The target is phosphoribosyl-ATP pyrophosphatase from Alphaproteobacteria, possibly a single domain of it.

Target sequence: MGKSSKKTGKAKHPHTLDALYEVIVSRKKADPDESYTARLFSKGTAKIAQKLGEESVETVIEAMRKDKKLLAEESADLLYHLLVLWADRKVAPEDVWRILEKRRKI

Starting binder, 73 residues: SEEEEKNEIVLKKAKILVEFLKDVKWHKKELSQVLDDYEAGKITLKQGANKVYKVMDRKREAKKIEYGGGYYV

Predicted complex (target, then binder):
């Protein structure tokens, strides 16, 4: 609610993930030999889901030590692979944000 | 202790990672060796957890190459 009328504080975080999602979608037809994201799409849903599971376990492991930067790095990898899964299954991030918003008002 | 509980979680999750890794990869082999050494009593729980962390550190460096230096931002 800043008088600066910038709307930047609320939109910046969703814009970052929304922007990343757009990059991920743009890589669906990229060369799998030149793009890790394109390679994930070429390997299919099971591989993407497997990578998401791996990153989640790695995030739990990093949470056990005190270095916050390493946890943030694994968290970014986890979020990235989740967004790839959404793009693979055609889930719009807006639908996920809407669900989260509804649950905030419990 | 809290440290012991965290170290147990690290080894338990390392075992899950090994089960997820379908292909023979260097970090699967290294994690499996840490788990085998711990089960055989060759290293302590704390030593095992620290070795898992070292494998994680090397894997993180390998990801930078695999991902092409930050392509997701």
């Amino acid at each position: 609610m800043g008088k600066s009328s910038k709307k930047t504080g609320k939109a910046k975080h969703p814009h970052t993930l929304d922007a990343l999602y757009e990059v991920i979608v743009s890589r669906k037809k990229a060369d799998p030999d030149e793009s890790y994201t394109a390679r994930l799409f070429s390997k299919g849903t099971a591989k993407i889901a497997q990578k998401l599971g791996e990153e989640s376990v790695e995030t739990v492991i990093e949470a056990m030590r005190k270095d916050k930067k390493l946890l943030a790095e694994e968290s970014a990898d986890l979020l990235y692979h989740l967004l790839v899964l959404w793009a693979d299954r055609k889930v719009a991030p807006e639908d996920v944000w809407r669900i989260l918003e509804k649950r905030r008002k419990i | 202790s809290e440290e012991e509980e965290k170290n147990e979680i690290v080894l338990k999750k390392a075992k899950i990672l090994v089960e997820f890794l379908k292909d023979v990869k260097w970090h699967k082999k290294e994690l499996s060796q840490v788990l085998d050494d711990y089960e055989a009593g060759k290293i302590t729980l704390k030593q095992g957890a620290n070795k898992v962390y070292k494998v994680m550190d090397r894997k993180r460096e390998a990801k930078k190459i695999e991902y092409g230096g930050g392509y997701y931002v």

Every structure and every binding outcome described here comes from a structure prediction model, and none has been measured.

The first candidate carries two mutations, His27→Tyr in helix 2 and Tyr53→Phe in helix 3. In the starting design, which serves as the first reference, His27 has no steady contact with the target, while Tyr53 packs against the target's Ile61 and Arg65. Together the two changes are predicted to strengthen binding plainly, and the candidate becomes the reference. Tyr27 only grazes the target's Glu54, whereas Phe53 keeps both earlier neighbors and adds Met64. Elsewhere, binder Tyr67 gains a hydrogen bond to Glu55, Tyr72 gains one to the backbone of Ala76, and the backbone of Val73 gains one to Ser35. A ring without a hydroxyl may sit comfortably beside Ile61 and Met64, but the pair does not show which mutation matters.

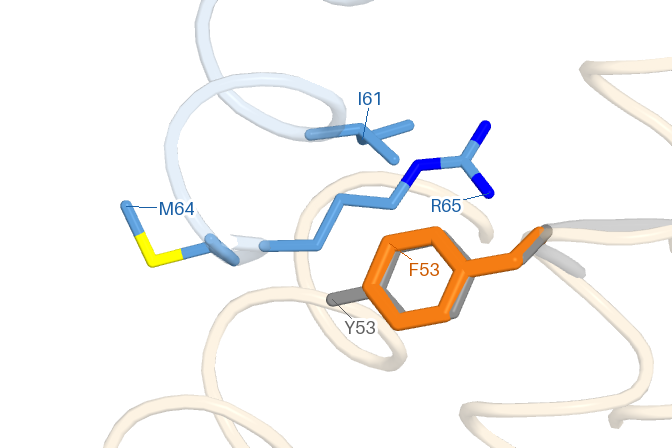
Close-up of Tyr53→Phe, with the old side chain in gray, the new one in orange, and the target's Ile61, Met64 and Arg65 in blue. In every panel, a dashed line is a polar contact in that particular model; a bond that most other predictions lack is treated as absent in the text.

Next come Val10→Met in helix 1 and Tyr67→Thr near the end of helix 3. Val10 packs against the target's Met64. Tyr67 lies against Tyr36 and His81 of the target and hydrogen-bonds to its Glu55. The calculation strongly disfavors this pair, with a large predicted loss, and the reference stands. The model finds no placement of the altered binder that it trusts, so there are no new contacts to read. Threonine is smaller than tyrosine and has no aromatic ring, so it probably cannot replace what Tyr67 does, though Met10 may share the blame.

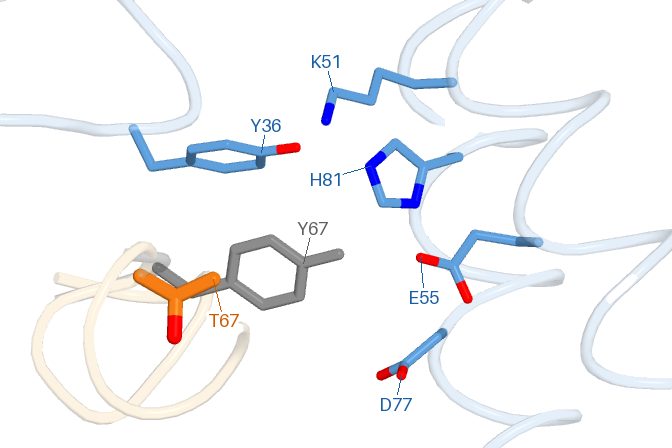
Close-up of Tyr67→Thr, with the target's Tyr36, Lys51, Glu55, Asp77 and His81.

Another candidate combines Leu17→Trp in helix 1 with Phe53→Gln in helix 3. In the reference, Leu17 packs against the target's Glu54, Val57 and Glu58, and Phe53 against Ile61, Met64 and Arg65. Binding is predicted to weaken greatly, and neither mutation is kept. Here too the predicted position of the binder is too uncertain to interpret. Glutamine puts a polar group where Phe53 meets nonpolar Ile61 and Met64, and tryptophan is much bulkier than leucine; either could contribute, and the pair leaves the question open.

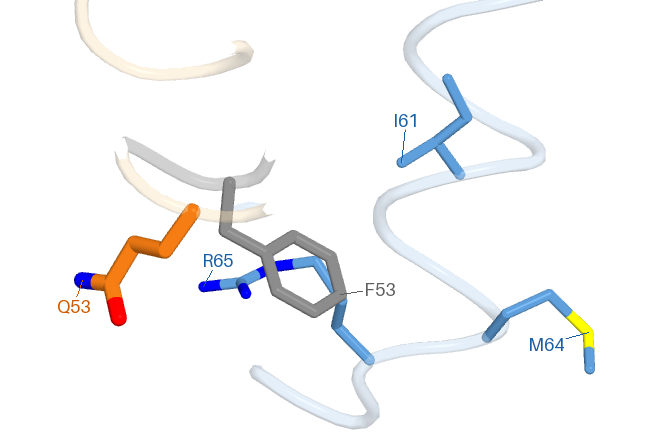
Close-up of Phe53→Gln, with the target's Ile61, Met64 and Arg65.

In the fourth candidate the mutations are Lys63→Asn in helix 3 and Tyr72→Gly in the loop near the binder's C-terminus. Lys63 forms salt bridges with four acidic target residues, Glu55, Glu58, Glu74 and Asp77. Tyr72 hydrogen-bonds to Asp77 and to the backbones of Ala76 and Asp77, and packs against Tyr80. The result is a plain predicted loss, so the reference is unchanged. Asn63 holds no steady contact, and Gly72 touches Arg27, Thr37 and Tyr80 only lightly. Binder Tyr71 now packs against Tyr80, but Met56 loses Ile61, Glu66 loses Tyr36, and Tyr67 loses its bond to Glu55. Asparagine carries no charge to offer those four acids, which is a likely part of the cost, although Gly72 changes at the same time.

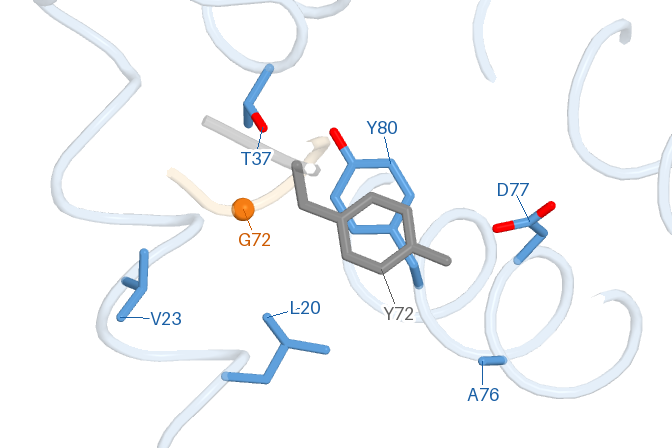
Close-up of Tyr72→Gly, with the target's Leu20, Val23, Thr37, Ala76, Asp77 and Tyr80.

A single mutation follows, Val73→Met, at the binder's last residue. Val73 meets the target through its backbone, which hydrogen-bonds to Ser35 and to the backbone of Tyr36. The calculation disfavors methionine here by a plain margin, and valine stays. Met73 keeps the bond to Ser35 but not the one to Tyr36. That is the only recorded change in contacts, and it may not account for the whole predicted loss.

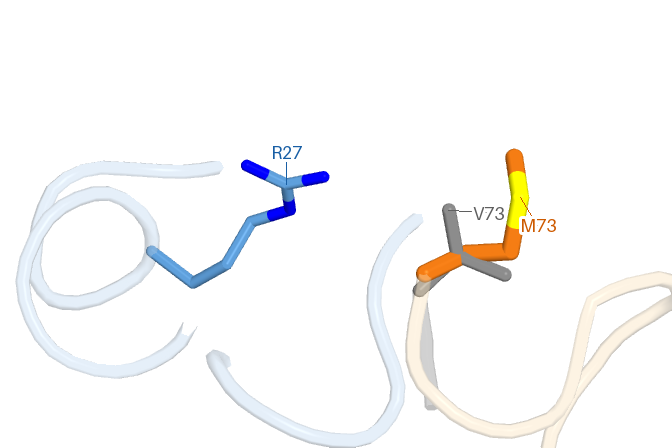
Close-up of Val73→Met, with the target's Arg27.

Leu21→Thr, also made alone, lies in the loop after helix 1, where Leu21 packs against the target's Glu54. This mutation is predicted to strengthen binding plainly, and the candidate carrying it becomes the reference. Thr21 makes only light contact with Gln50 and Glu54. The gain therefore does not come from a larger contact; a plausible reason is that a small polar side chain suits these polar neighbors better than a nonpolar one does.

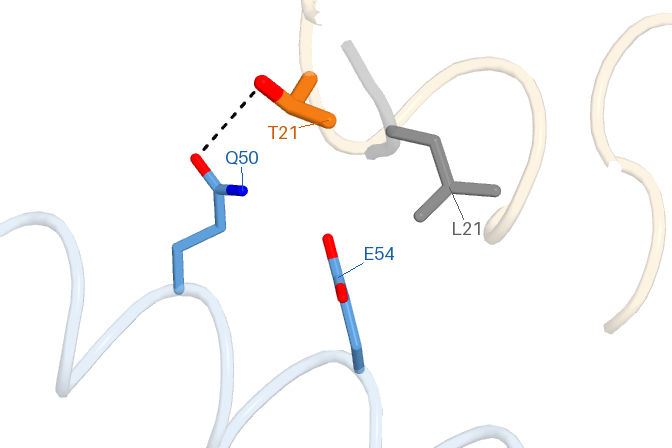
Close-up of Leu21→Thr, with the target's Gln50 and Glu54.

Lys13→Arg in helix 1 is then paired with Lys63→Phe in helix 3. Lys13 packs against Val57, Val60 and Ile61 of the target, and Lys63 forms salt bridges with Glu55, Glu58 and Asp77. For this pair the model gives a plain predicted loss, and both lysines remain in the reference. Arg13 still packs against Val60 and Ile61, while Phe63 turns to Tyr36. Val10 gains Ile61 and Phe20 gains Val57, but Asp23 comes close to Glu54, a like charge; Lys59 no longer packs against Glu58, and Tyr72 loses its hydrogen bonds to Asp77 and its backbone. Phenylalanine cannot answer the acidic residues around position 63, which probably hurts, though Arg13 is not tested apart from it.

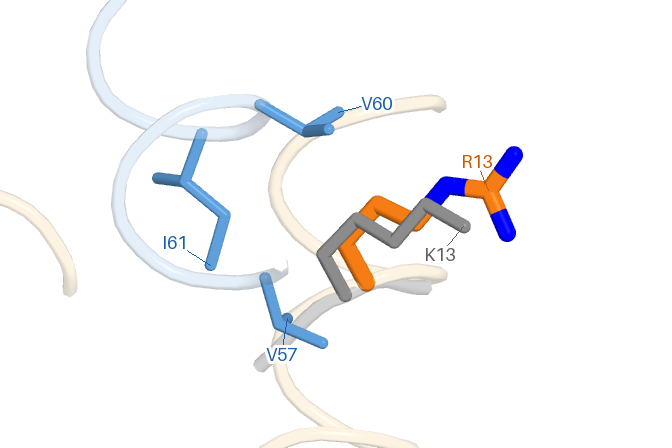
Close-up of Lys13→Arg, with the target's Val57, Val60 and Ile61.

Arg60→Val in helix 3 and Val73→Ser at the C-terminus make up the next candidate. Arg60 forms salt bridges with the target's Glu62, Glu73 and Glu74 and packs against Leu70 and Glu73, though Arg65, a like charge, is also near. Val73 has its backbone bonds to Ser35 and Tyr36. Predicted binding falls by a large margin, and the reference is kept. Val60 brushes Leu70, Glu73 and Glu74, and Ser73 retains only the bond to Ser35. Tyr71 takes up packing against Tyr80, while Tyr72 shifts to Leu20 and Val23 and gives up Asp77 and Tyr80. Valine has no charge with which to pair three glutamates, a likely cause of at least part of the loss.

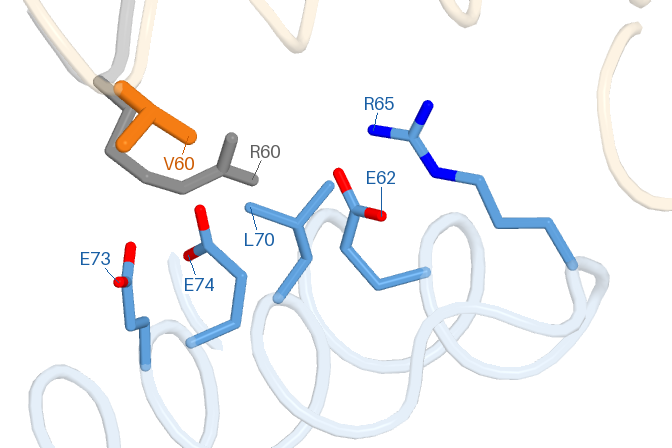
Close-up of Arg60→Val, with the target's Glu62, Arg65, Leu70, Glu73 and Glu74.

With Glu66→Leu in helix 3 and Tyr72→His in the C-terminal loop, a lightly placed residue and a well-connected one change together. Glu66 just reaches the target's Arg39. Tyr72 packs against Tyr80, hydrogen-bonds to Asp77 and its backbone, and bonds through its own backbone to Thr37. The candidate is predicted to bind less well, by a plain margin, and is set aside. Leu66 has no steady contact. His72 packs against Tyr36 and Tyr80 and makes backbone hydrogen bonds to Thr37 and Tyr80, but loses Asp77. Lys59 also loses Glu58, Arg60 loses its packing on Glu73, and the backbone of Val73 trades Tyr36 for Arg27. Leucine removes a negative charge near a positive one, which may count against it, but the contacts do not settle how the loss divides.

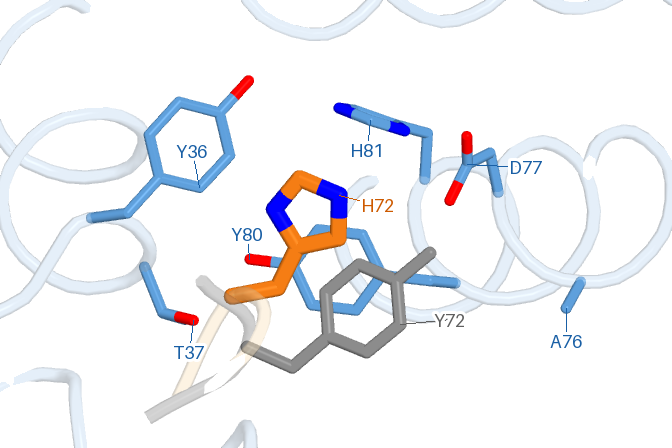
Close-up of Tyr72→His, with the target's Tyr36, Thr37, Ala76, Asp77, Tyr80 and His81.

Tyr72→Val tests the same loop position on its own, removing the side chain that packs against Tyr80 and hydrogen-bonds to Asp77. Predicted binding is essentially unchanged, and the reference keeps tyrosine. Val72 has no steady contact, and the backbone of Val73 loses its bonds to Ser35 and Tyr36 as well. So many lost contacts at so little predicted cost are not explained by the interface; they do suggest that Tyr72 contributes less than its list of partners implies.

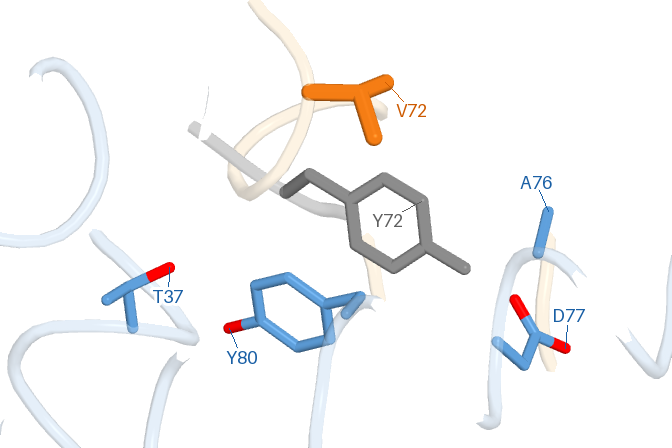
Close-up of Tyr72→Val, with the target's Thr37, Ala76, Asp77 and Tyr80.

The eleventh candidate changes two lysines, Lys13→Ala in helix 1 and Lys59→Arg in helix 3. Lys13 packs against the target's Val57, Val60 and Ile61; Lys59 packs against Glu58 and forms a salt bridge with it. The pair is favored by the calculation, with a plain predicted gain, and becomes the reference. Ala13 touches only Ile61, while Arg59 forms a salt bridge with Glu54, despite lying close to the like charge of Lys51. Val10 now packs against Ile61, Phe20 against Val57, and Asp23 against Lys47; Arg60 loses its packing on Glu73. Alanine takes a charge away from a nonpolar patch, and arginine preserves one beside acidic residues. Both fit the gain, and neither can be credited alone.

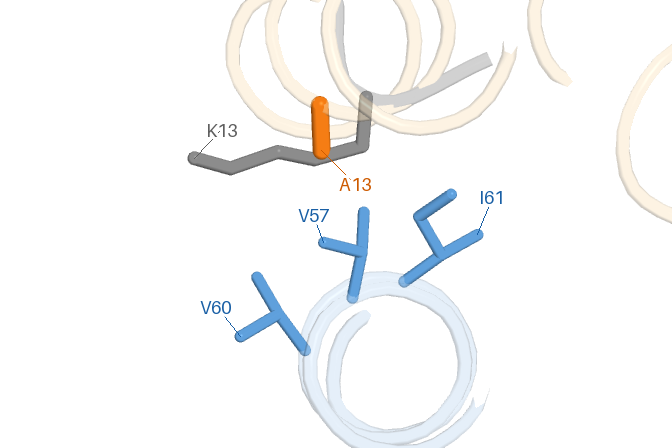
Close-up of Lys13→Ala, with the target's Val57, Val60 and Ile61.

Phe53→Tyr restores the starting residue in helix 3 and is joined by Ile65→Glu in the same helix. Phe53 packs against the target's Ile61, Met64 and Arg65, whereas Ile65 has no steady target contact. The prediction barely moves, and the reference is retained. Tyr53 keeps Ile61 and Arg65 but not Met64, and Glu65 remains without a partner on the target. Tyrosine is still a large aromatic residue, which may be why so little changes.

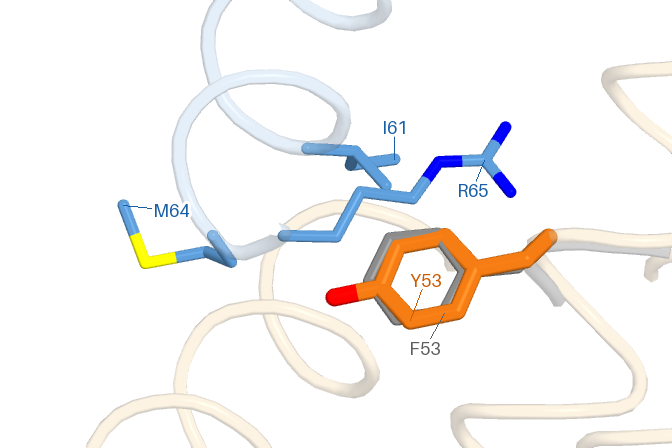
Close-up of Phe53→Tyr, with the target's Ile61, Met64 and Arg65.

Two neighbors on the face of helix 3 change next, Arg59→Pro and Glu66→Tyr. Arg59 has its salt bridge with Glu54, and Glu66 packs against the target's Tyr36 and forms a salt bridge with Lys51. A large predicted loss follows, and both original residues stay. Pro59 has no steady contact and Tyr66 only skims Tyr36. Binder Lys25 picks up the salt bridge with Glu54, close to Lys51, but Val10 loses Ile61, Phe20 loses Val57 and Asp23 loses its packing on Lys47. Proline fits poorly inside a helix, so it is a likely culprit, although the loss of Glu66's charge may add to the damage.

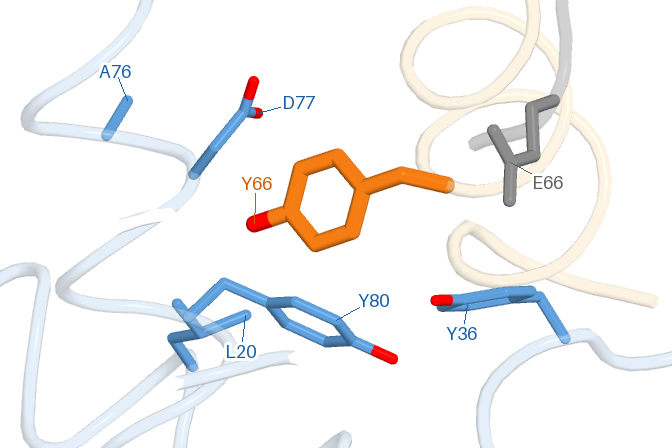
Close-up of Glu66→Tyr, the old binder laid onto the new pose, with the target's Leu20, Tyr36, Ala76, Asp77 and Tyr80.

Met56→Leu in helix 3 accompanies Tyr72→Gly in the C-terminal loop. Met56 packs against the target's Glu58 and Ile61, and Tyr72 holds Asp77, the backbones of Ala76 and Asp77, and Tyr80. The model sees no real difference in binding, so the reference remains as it is. Leu56 keeps both contacts and adds Glu62; Gly72 makes backbone hydrogen bonds to Arg27 and Ser35. Phe20 gains a backbone bond to Gln50 and Thr21 packs against Glu54, while Asp57 comes near the like charge of Glu62. Asp23 loses its packing on Lys47 and its salt bridge with Lys51, but also moves away from Glu54. Leucine is nonpolar like methionine, which may explain why it is tolerated.

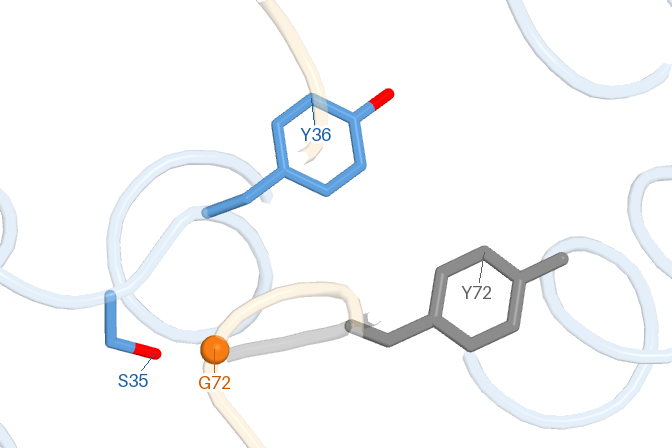
Close-up of Tyr72→Gly, the old binder laid onto the new pose, with the target's Ser35 and Tyr36.

Asp23→Leu, in the loop after helix 1, is combined with Met56→Asn in helix 3. Asp23 forms salt bridges with the target's Lys47 and Lys51 and hydrogen-bonds to Gln50, with Glu54 nearby as a like charge. Met56 packs against Glu58 and Ile61. The calculation disfavors the pair heavily, and neither mutation is adopted. No dependable placement emerges for the binder. Leucine cannot pair with two lysines, and asparagine is polar where methionine meets Ile61; both are reasonable suspects.

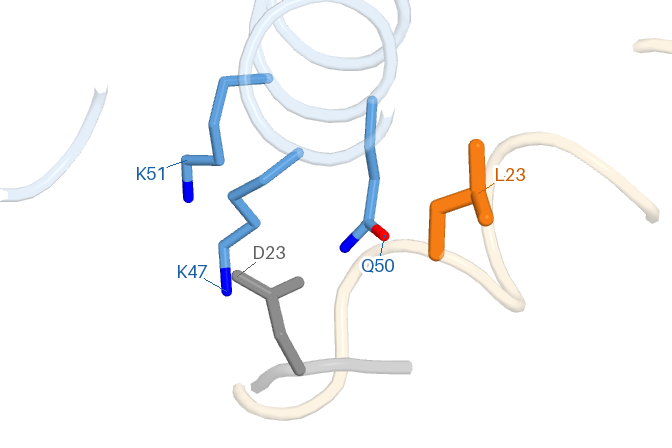
Close-up of Asp23→Leu, the variant laid onto the pose of the reference, with the target's Lys47, Gln50 and Lys51.

Arg59→Tyr and Tyr67→Arg both fall in helix 3. Arg59 forms a salt bridge with Glu54, and Tyr67 packs against Tyr36 and His81 while hydrogen-bonding to Glu55. Predicted binding holds level, and the reference is not replaced. Tyr59 hydrogen-bonds to Lys51 and Glu54 and packs against Glu54 and Glu58. Arg67 keeps Tyr36 and forms a salt bridge with Glu55, though it nears Lys51. Thr21 gains packing on Glu54, Glu66 loses its salt bridge with Lys51, and Tyr72 loses the backbone of Asp77. Both new side chains are large and can engage an acidic neighbor, which may be why the exchange comes out even.

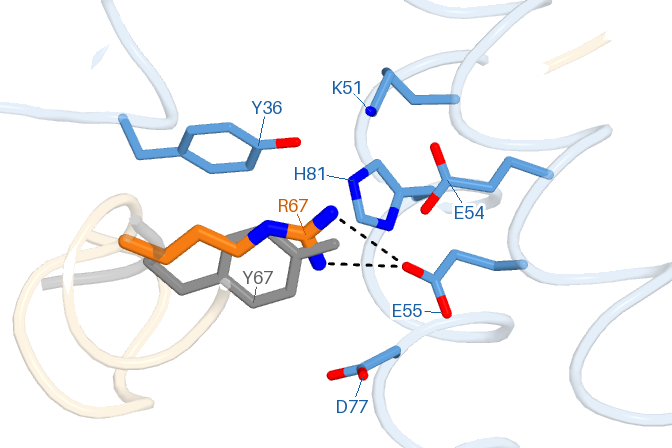
Close-up of Tyr67→Arg, with the target's Tyr36, Lys51, Glu54, Glu55, Asp77 and His81.

Ala13→Gly, a single mutation in helix 1, removes the small side chain that packs against the target's Ile61. It makes no appreciable difference to predicted binding, and alanine stays. Gly13 lightly touches Val57 and Ile61. Thr21 gains Glu54, Asp23 loses its packing on Lys47 and its closeness to Glu54, and Val52 loses Ile61. Alanine's side chain is so small that losing it may simply matter little.

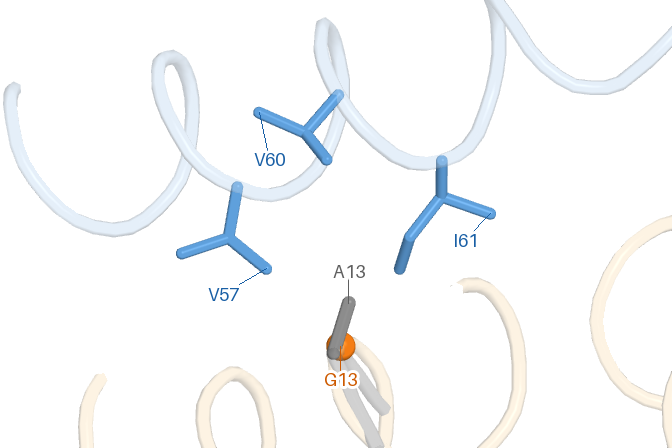
Close-up of Ala13→Gly, with the target's Val57, Val60 and Ile61.

The best design overall is therefore the candidate that introduced Ala13 and Arg59. It also carries Tyr27, Phe53 and Thr21, and it is predicted to bind far better than the starting design, with a confident modelled interface.

Final binder: SEEEEKNEIVLKAAKILVEFTKDVKWYKKELSQVLDDYEAGKITLKQGANKVFKVMDRRREAKKIEYGGGYYV

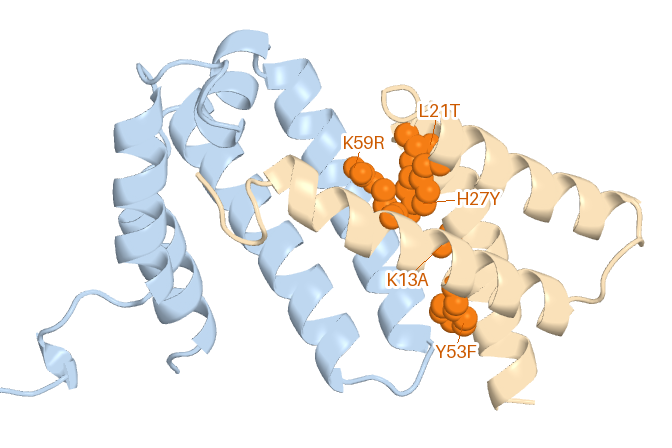
The whole final complex, with the target in pale blue, the binder in pale orange, and the side chains that differ from the start as orange spheres.

What the predictions favor for this target is a nonpolar core flanked by well-placed charges. Helices 1 and 3 of the binder supply the core, with Val10, Ala13, Leu17, Phe20, Phe53 and Met56 around the target's Val57, Ile61 and Met64. Position 53 appears to need an aromatic residue, with phenylalanine and tyrosine nearly interchangeable, and position 56 accepts leucine. Polar replacements at either site appear only in pairs with large predicted losses. Position 13 can be very small.

Around that core, positive charge at positions 60 and 63 faces the target's acidic Glu55, Glu58, Glu62, Glu73, Glu74 and Asp77. Every candidate that gives up one of these charges is predicted to do worse, though always alongside a second mutation. Asp23 answers Lys47 and Lys51, and replacing it with leucine is likewise best avoided, with the same reservation. Position 59 tolerates arginine or tyrosine but probably not proline, and position 67 seems to want a large side chain that reaches Tyr36 and Glu55, such as tyrosine or arginine, rather than threonine.

The clearest lessons come from mutations made alone: threonine is favored over leucine at position 21, valine over methionine at position 73, and position 72 matters less than its many contacts suggest.